# Substitutions in a nanobody against ferrous iron transport protein A

A tryptophan, the only one in ferrous iron transport protein A from Thermoproteota, marked the site for this nanobody. It lay on a strand, in a patch of aliphatic side chains with several charged neighbours.

Target sequence: MDLGRLVPLVTMRPGQRGRIVILDVGRGKARRLMEMGLLPGETVDVVSNSIGPVVVRVRGIILALGRNVASRIWVEVM

Starting nanobody: DVQLQASGGGSVQAGGSLRLSCVASQNIFDSHPRGWYRQVPGSQRERVALIVRKAIFYAGSVEGRFTISRDNAKNSIYLQMNNLKPEDSAVYYCRAYLDRSYWGQGTQVTVSS

The predicted pose of the binder on its target:
Amino acid sequence: MDLGRLVPLVTMRPGQRGRIVILDVGRGKARRLMEMGLLPGETVDVVSNSIGPVVVRVRGIILALGRNVASRIWVEVM
Amino acid sequence: DVQLQASGGGSVQAGGSLRLSCVASQNIFDSHPRGWYRQVPGSQRERVALIVRKAIFYAGSVEGRFTISRDNAKNSIYLQMNNLKPEDSAVYYCRAYLDRSYWGQGTQVTVSS
């Protein structure tokens, strides 16, 4: 299998799935995101992504992420 | 178009060290991921280490032994590889993500028992 594309989460479309690689945020915010289930290695599914927050599913939990935050989460698209 | 040139590979005995370097033909912004991948013939290329700003990723198999670093003034990224094992033998490629992904040509690392 070839490596997937590495993209910011904010650029992914509804229905796409990816594996989280890097959280490009400050240490405190990274810890908070990881506590909510957004860990490196974890799979994330994009539920919605238009003008407002990027809504994702991770470990069965729905999370709404601001677009600034979503632009700092790097994902390998599956 | 961006060109990446990797160097620093070679042959070492197990337990040895090597330092890989990768120089880009133009500026690599701190806000974009870059780092190192490796490939053994017949296998898929695997992610070894990536860096973006202060965030760093290491593959579990190399964590604690490899250190990624950068020098933005020289458009360069580095991989310090310590306590090398035969299973680290591979062609190592640097990658930078700008408007798209760019790959270096690769540098061979061979670790003998």

All structures here were computed, so every effect on binding is a prediction rather than a measurement.

In the starting model, the binder's Pro33 and Tyr97 rested against that tryptophan, Trp74. From CDR2, Val52, Ala55 and Phe57 gathered around target Ile22, while Arg53 formed a salt bridge with target Asp24. The framework also took part: Tyr37 and Trp103 met target Leu3, and Arg47 paired with target Glu76. Each round modified the running best, initially this design, and was compared with it.

## Round 1: L50G+V52Y+R53N

L50G+V52Y+R53N came out far behind in the prediction. Beforehand, these CDR2 residues had made light contact with target Leu6, Val21 and Ile22 (Leu50), packed against Ile22 and Asp24 (Val52), and paired with Asp24 (Arg53). The variant could not be placed reliably. Lost hydrophobic surface, added bulk and lost charge were all plausible causes.

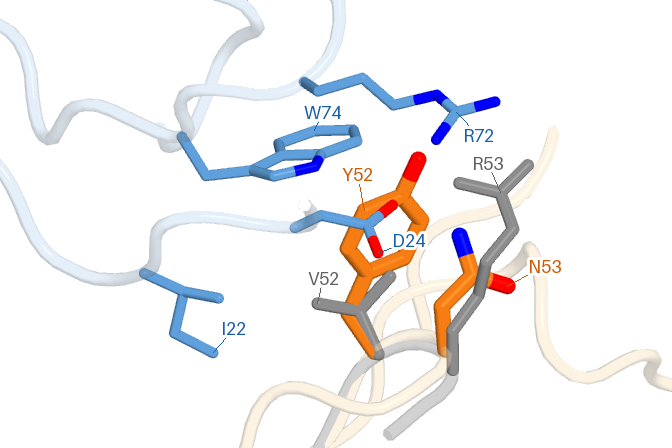
V52Y and R53N overlaid on the earlier pose, with old side chains in gray, new ones in orange, and target Ile22, Asp24, Arg72 and Trp74 in blue. Throughout, dashed lines are the polar contacts of just the one model drawn; the text goes by what most predictions agree on, which may be fewer bonds.

## Round 2: P33I+L50Y

P33I+L50Y also finished far behind the starting design. Pro33, in CDR1, had lain against target Leu6 and Trp74, and Leu50 had brushed the same leucine. No dependable pose emerged. Two larger side chains may have crowded this patch, though neither could be blamed individually.

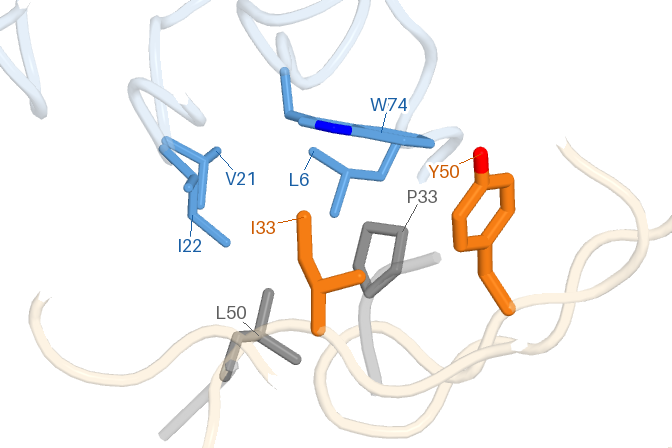
P33I and L50Y beside target Leu6, Val21, Ile22 and Trp74.

## Round 3: I56M+F57S+D99S

The prediction put I56M+F57S+D99S ahead, making it the running best. In CDR2, Ser57 kept the contact that phenylalanine had made with target Ile22 and added a hydrogen bond to the backbone of Val21. Met56 only grazed Ile22, and CDR3 position 99 had no lasting contact either way. Elsewhere, binder Arg45 reached target Leu3, and Arg53 stopped packing against target Arg72.

A small hydroxyl side chain can approach a strand's backbone and satisfy an exposed polar group. That made Ser57 the likeliest contributor, although it was never tested alone.

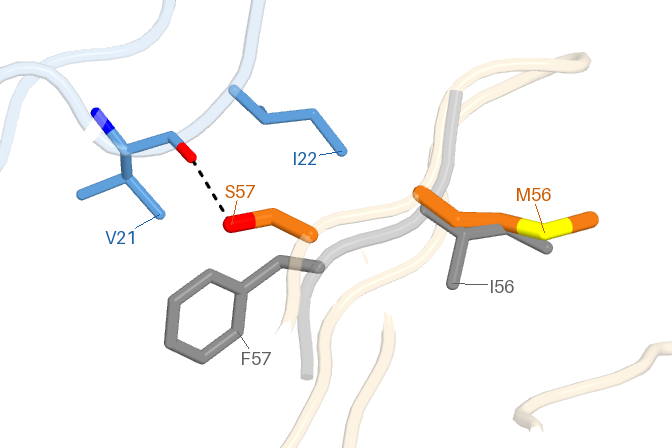
F57S and I56M with target Val21 and Ile22.

## Round 4: V52E

V52E alone fell far behind the new running best. Valine had sat against target Ile22 and Asp24, whereas the glutamate variant had no trustworthy pose. A carboxylate was probably a poor match for both the hydrophobic neighbour and the negatively charged one.

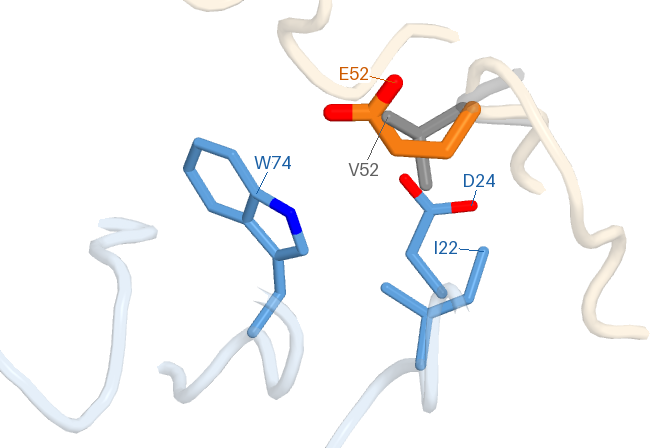
V52E near target Ile22, Asp24 and Trp74.

## Round 5: S31D+R53N

With S31D+R53N, the design came out behind. CDR1 position 31 skimmed target Trp74 as either residue. Asn53 still touched target Asp24, but a hydrogen bond replaced the salt bridge, and binder Arg45 lost target Leu3. The neutral amide may have been a weaker partner for the acid, though the added aspartate could also have mattered.

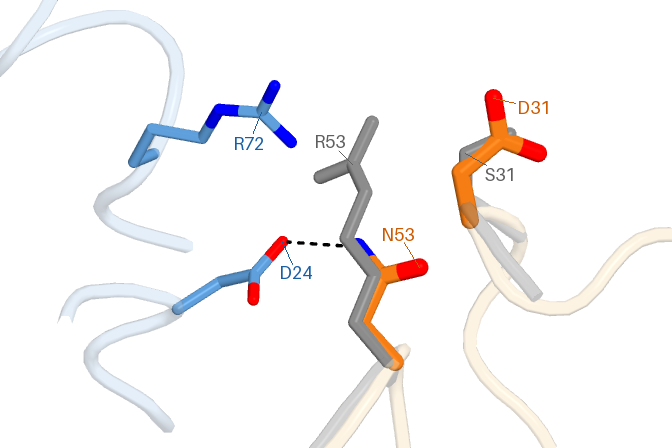
R53N and S31D, shown with target Asp24 and Arg72.

## Round 6: R53Q+A55V

R53Q+A55V trailed by a wide margin in the prediction. It removed the charge facing target Asp24 and put a branched side chain where Ala55 had fitted against target Ile22. Without a reliable model of the complex, lost attraction and crowding remained guesses.

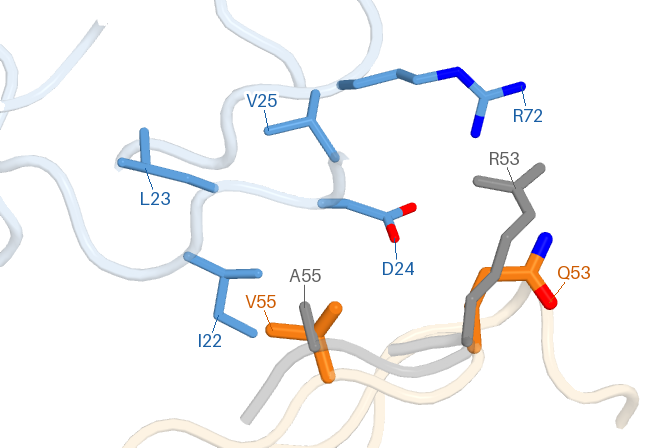
A55V and R53Q alongside target Ile22, Leu23, Asp24, Val25 and Arg72.

## Round 7: R95G

R95G came out about level and was not kept. Arg95, in CDR3, had only brushed target Leu3 and Gly4. Glycine gave up those contacts, while binder Ser101 gained a hydrogen bond to the Gly4 backbone. Either the arginine contributed little in this design or the new bond offset its loss.

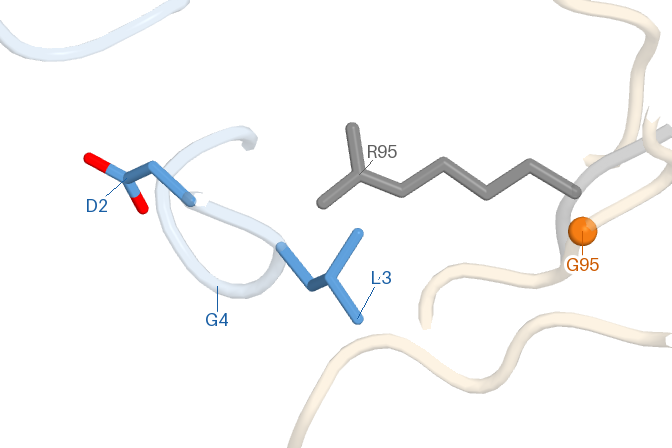
R95G next to target Asp2, Leu3 and Gly4.

## Round 8: R53Y

On its own, R53Y landed behind the running best. The salt bridge to target Asp24 gave way to a backbone hydrogen bond, and binder Lys54 picked up contacts with Asp24 and Val25. Meanwhile, Ser57 lost its bond to target Val21, and Arg45 left target Leu3. The new contacts apparently did not repay these losses, suggesting that the charge pair helped to seat CDR2.

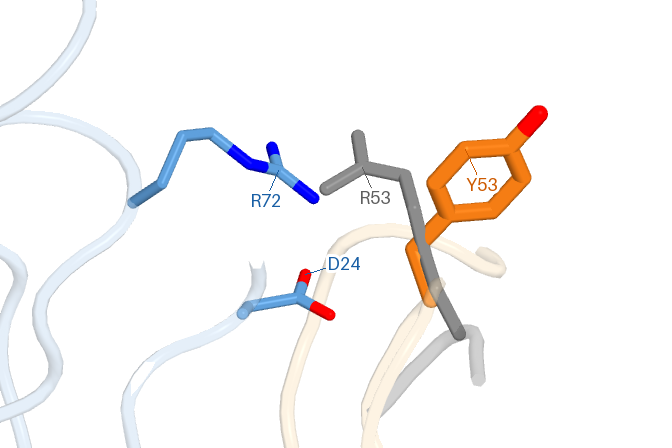
R53Y with target Asp24 and Arg72.

## Round 9: P33D

P33D left the design far behind in the prediction. Proline had packed against target Leu6 and Trp74, and the aspartate variant yielded no convincing pose. Burying a charge against those nonpolar groups would be costly, and losing proline's ring may also have loosened CDR1.

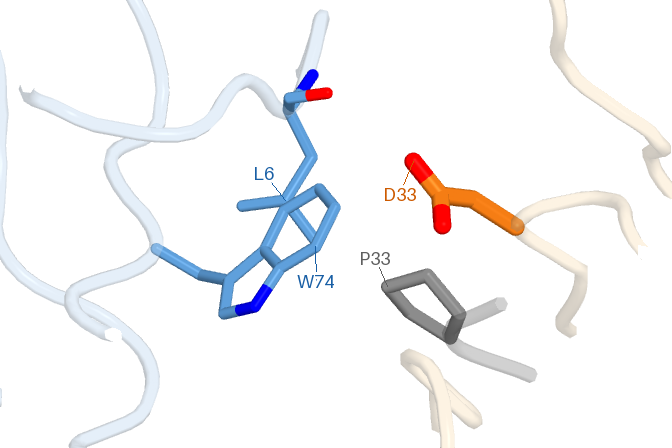
P33D beside target Leu6 and Trp74.

## Round 10: Y97N

Y97N came out ahead and was carried forward. By this stage, Tyr97 in CDR3 lay against target Leu6. Asparagine preserved that contact and added a hydrogen bond to the leucine's backbone. Binder Arg95 now also packed against Leu6 and took over from Arg47 as the salt-bridge partner of target Glu76, while Arg45 lost target Leu3.

The gain belonged to this single substitution. The shorter amide probably helped both through its own bond and by leaving room for Arg95.

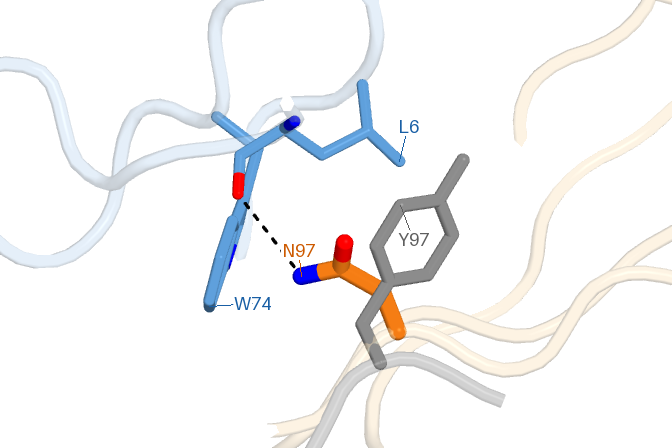
Y97N with target Leu6 and Trp74.

## Round 11: P33Y+I51V

The prediction placed P33Y+I51V far behind. Where proline had touched target Trp74, Tyr33 reached both Trp74 and Leu6 and bonded to the latter's backbone. In CDR2, Val51 lost isoleucine's faint contact with target Ile22.

The whole pose shifted, however. Binder Arg95 lost target Leu6 and ceded Glu76 to Arg47, Leu50 moved from target Val21 to Leu6, and Val52 met Trp74. The local gains seemed to come at the expense of the wider fit.

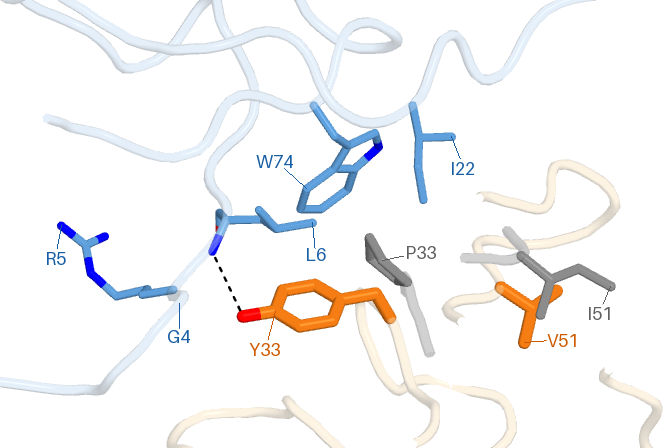
P33Y and I51V among target Gly4, Arg5, Leu6, Ile22 and Trp74.

## Round 12: F29P+L50F

F29P+L50F moved ahead and became the running best. Leu50 had been packing against target Val21 alone, whereas Phe50 spanned Leu6, Val21 and Ile22. Binder Ser57 also gained target Pro40. A broad nonpolar ring plausibly covered this aliphatic patch more fully. Position 29, in CDR1, made no persistent contact before or after, but an effect of proline on loop shape could not be excluded.

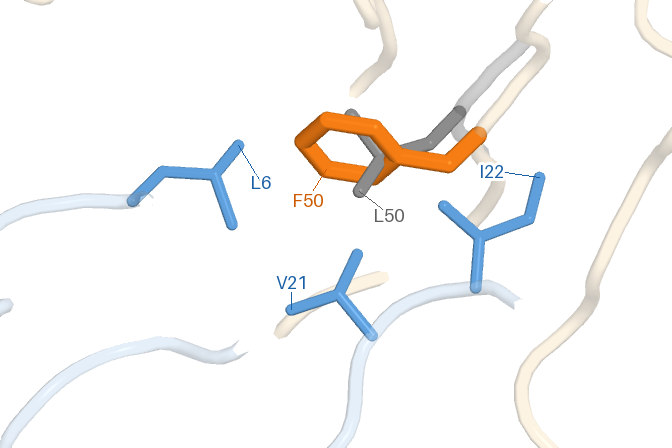
L50F against target Leu6, Val21 and Ile22.

## Round 13: S101A

S101A came out behind in the prediction. This CDR3 serine had only grazed target Leu6, yet with alanine that contact vanished, Arg95 stopped packing against Leu6, and Phe50 stopped packing against target Ile22. The hydroxyl may have supported the interface indirectly by helping to position the loop.

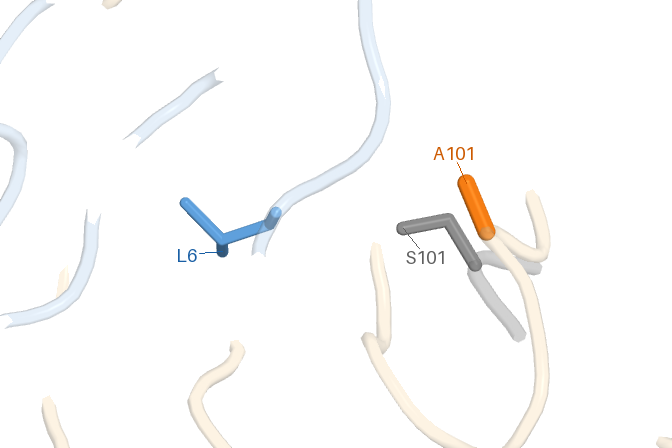
S101A near target Leu6.

## Round 14: S31T+I51A+R53Y

S31T+I51A+R53Y ended far behind the running best. Positions 31 and 51 kept their marginal contacts with target Trp74 and Ile22, respectively, but Tyr53 scarcely reached Asp24. Binder Phe50 and Ser57 also lost their packing against target Ile22 and Pro40. The missing salt bridge echoed round 8, although the accompanying substitutions may have deepened the loss.

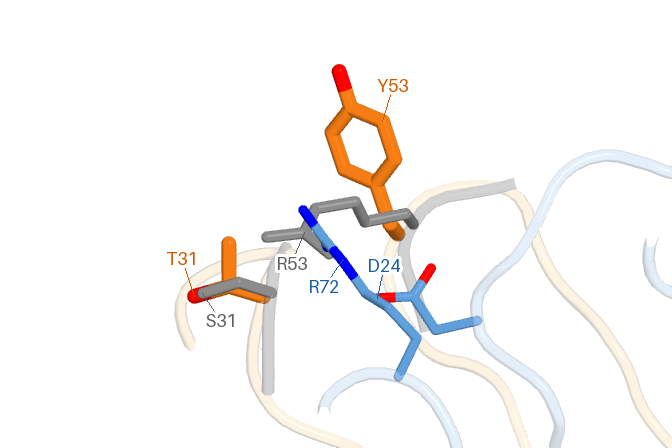
R53Y and S31T, shown with target Asp24 and Arg72.

## Round 15: P33L+R53S

For P33L+R53S, the prediction was again far behind. The pair removed both the proline against target Leu6 and Trp74 and the arginine paired with Asp24, and no credible pose remained. Replacing either residue alone had already proved costly, so both changes may have contributed.

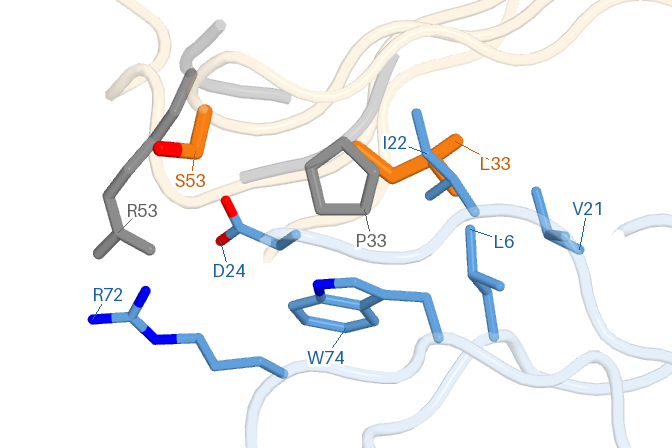
P33L and R53S overlaid on the earlier pose, with target Leu6, Val21, Ile22, Asp24, Arg72 and Trp74.

## Round 16: F50L+N97Y

The double reversion F50L+N97Y dropped far behind. Leu50 merely skimmed the three target residues that phenylalanine had covered, and Tyr97 touched target Leu6 without the backbone bond. Binder Tyr37 lost a hydrogen bond to target Glu76, Ser57 lost target Pro40, and Arg95 lost Leu6, while Arg53 again pressed against target Arg72. This supported Phe50 and Asn97 as a pair, since Pro29 remained and did not preserve the advantage.

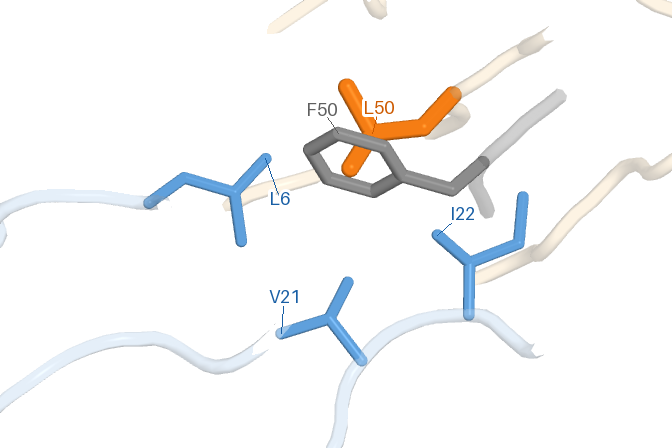
F50L beside target Leu6, Val21 and Ile22.

## Round 17: I51E+R53E

I51E+R53E came out far behind in the prediction. Ile51 had lightly touched target Ile22, and Arg53 had paired with Asp24. The variant could not be positioned with confidence. Glu53 would be expected to repel that aspartate, and a charge at position 51 may have disturbed the nanobody's own packing.

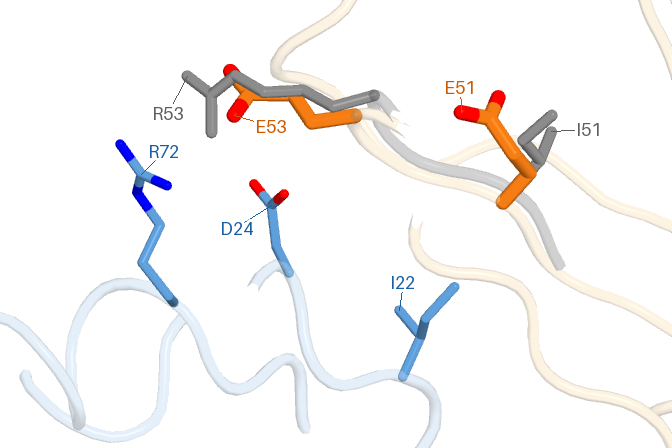
R53E and I51E overlaid on the earlier pose, near target Ile22, Asp24 and Arg72.

## The overall best: F29P+L50F+I56M+F57S+Y97N+D99S

The round 12 design, which also carried the substitutions from rounds 3 and 10, was the overall best. It came out far ahead of the start in the prediction, with a confidently modelled interface.

Final nanobody: DVQLQASGGGSVQAGGSLRLSCVASQNIPDSHPRGWYRQVPGSQRERVAFIVRKAMSYAGSVEGRFTISRDNAKNSIYLQMNNLKPEDSAVYYCRANLSRSYWGQGTQVTVSS

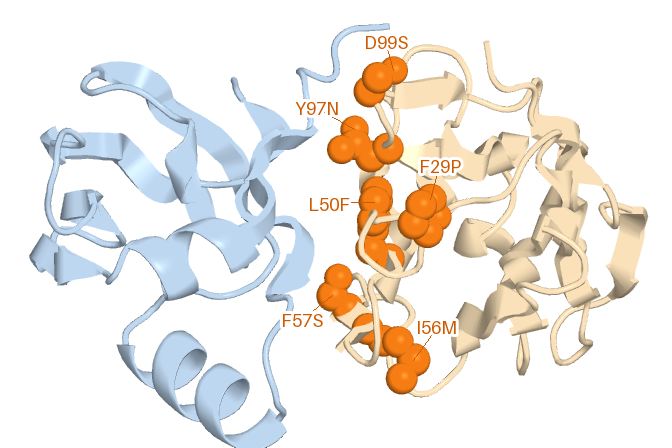
The whole final complex, with the target in pale blue, the binder in pale orange and side chains that differ from the start as orange spheres.

## What this target wants from a binder

The predictions favored closely fitted nonpolar cover for target Leu6, Val21, Ile22 and Trp74. On the binder, that meant proline at 33, phenylalanine at 50, and the compact Val52 and Ala55. Framework Tyr37 and Trp103 covered target Leu3, though neither was varied.

Around that core, they favored short polar side chains able to reach the target's backbone, with Ser57 bonding to Val21 and Asn97 to Leu6, each in place of an aromatic ring. Serine was also preferred to alanine at 101. The target's acids were met by arginines, Arg53 at Asp24 and Arg95 at Glu76. The evidence was stronger for Arg53, because Arg95 was replaced only before its salt bridge had formed.

The clearest things to avoid were an acid at binder position 33 or 52 and the loss of Arg53. Every variant with a larger residue at 33 also fell far behind, although each carried a second substitution. Extra contacts were no guarantee of better predicted binding when they came with a shifted pose or a broken charge pair.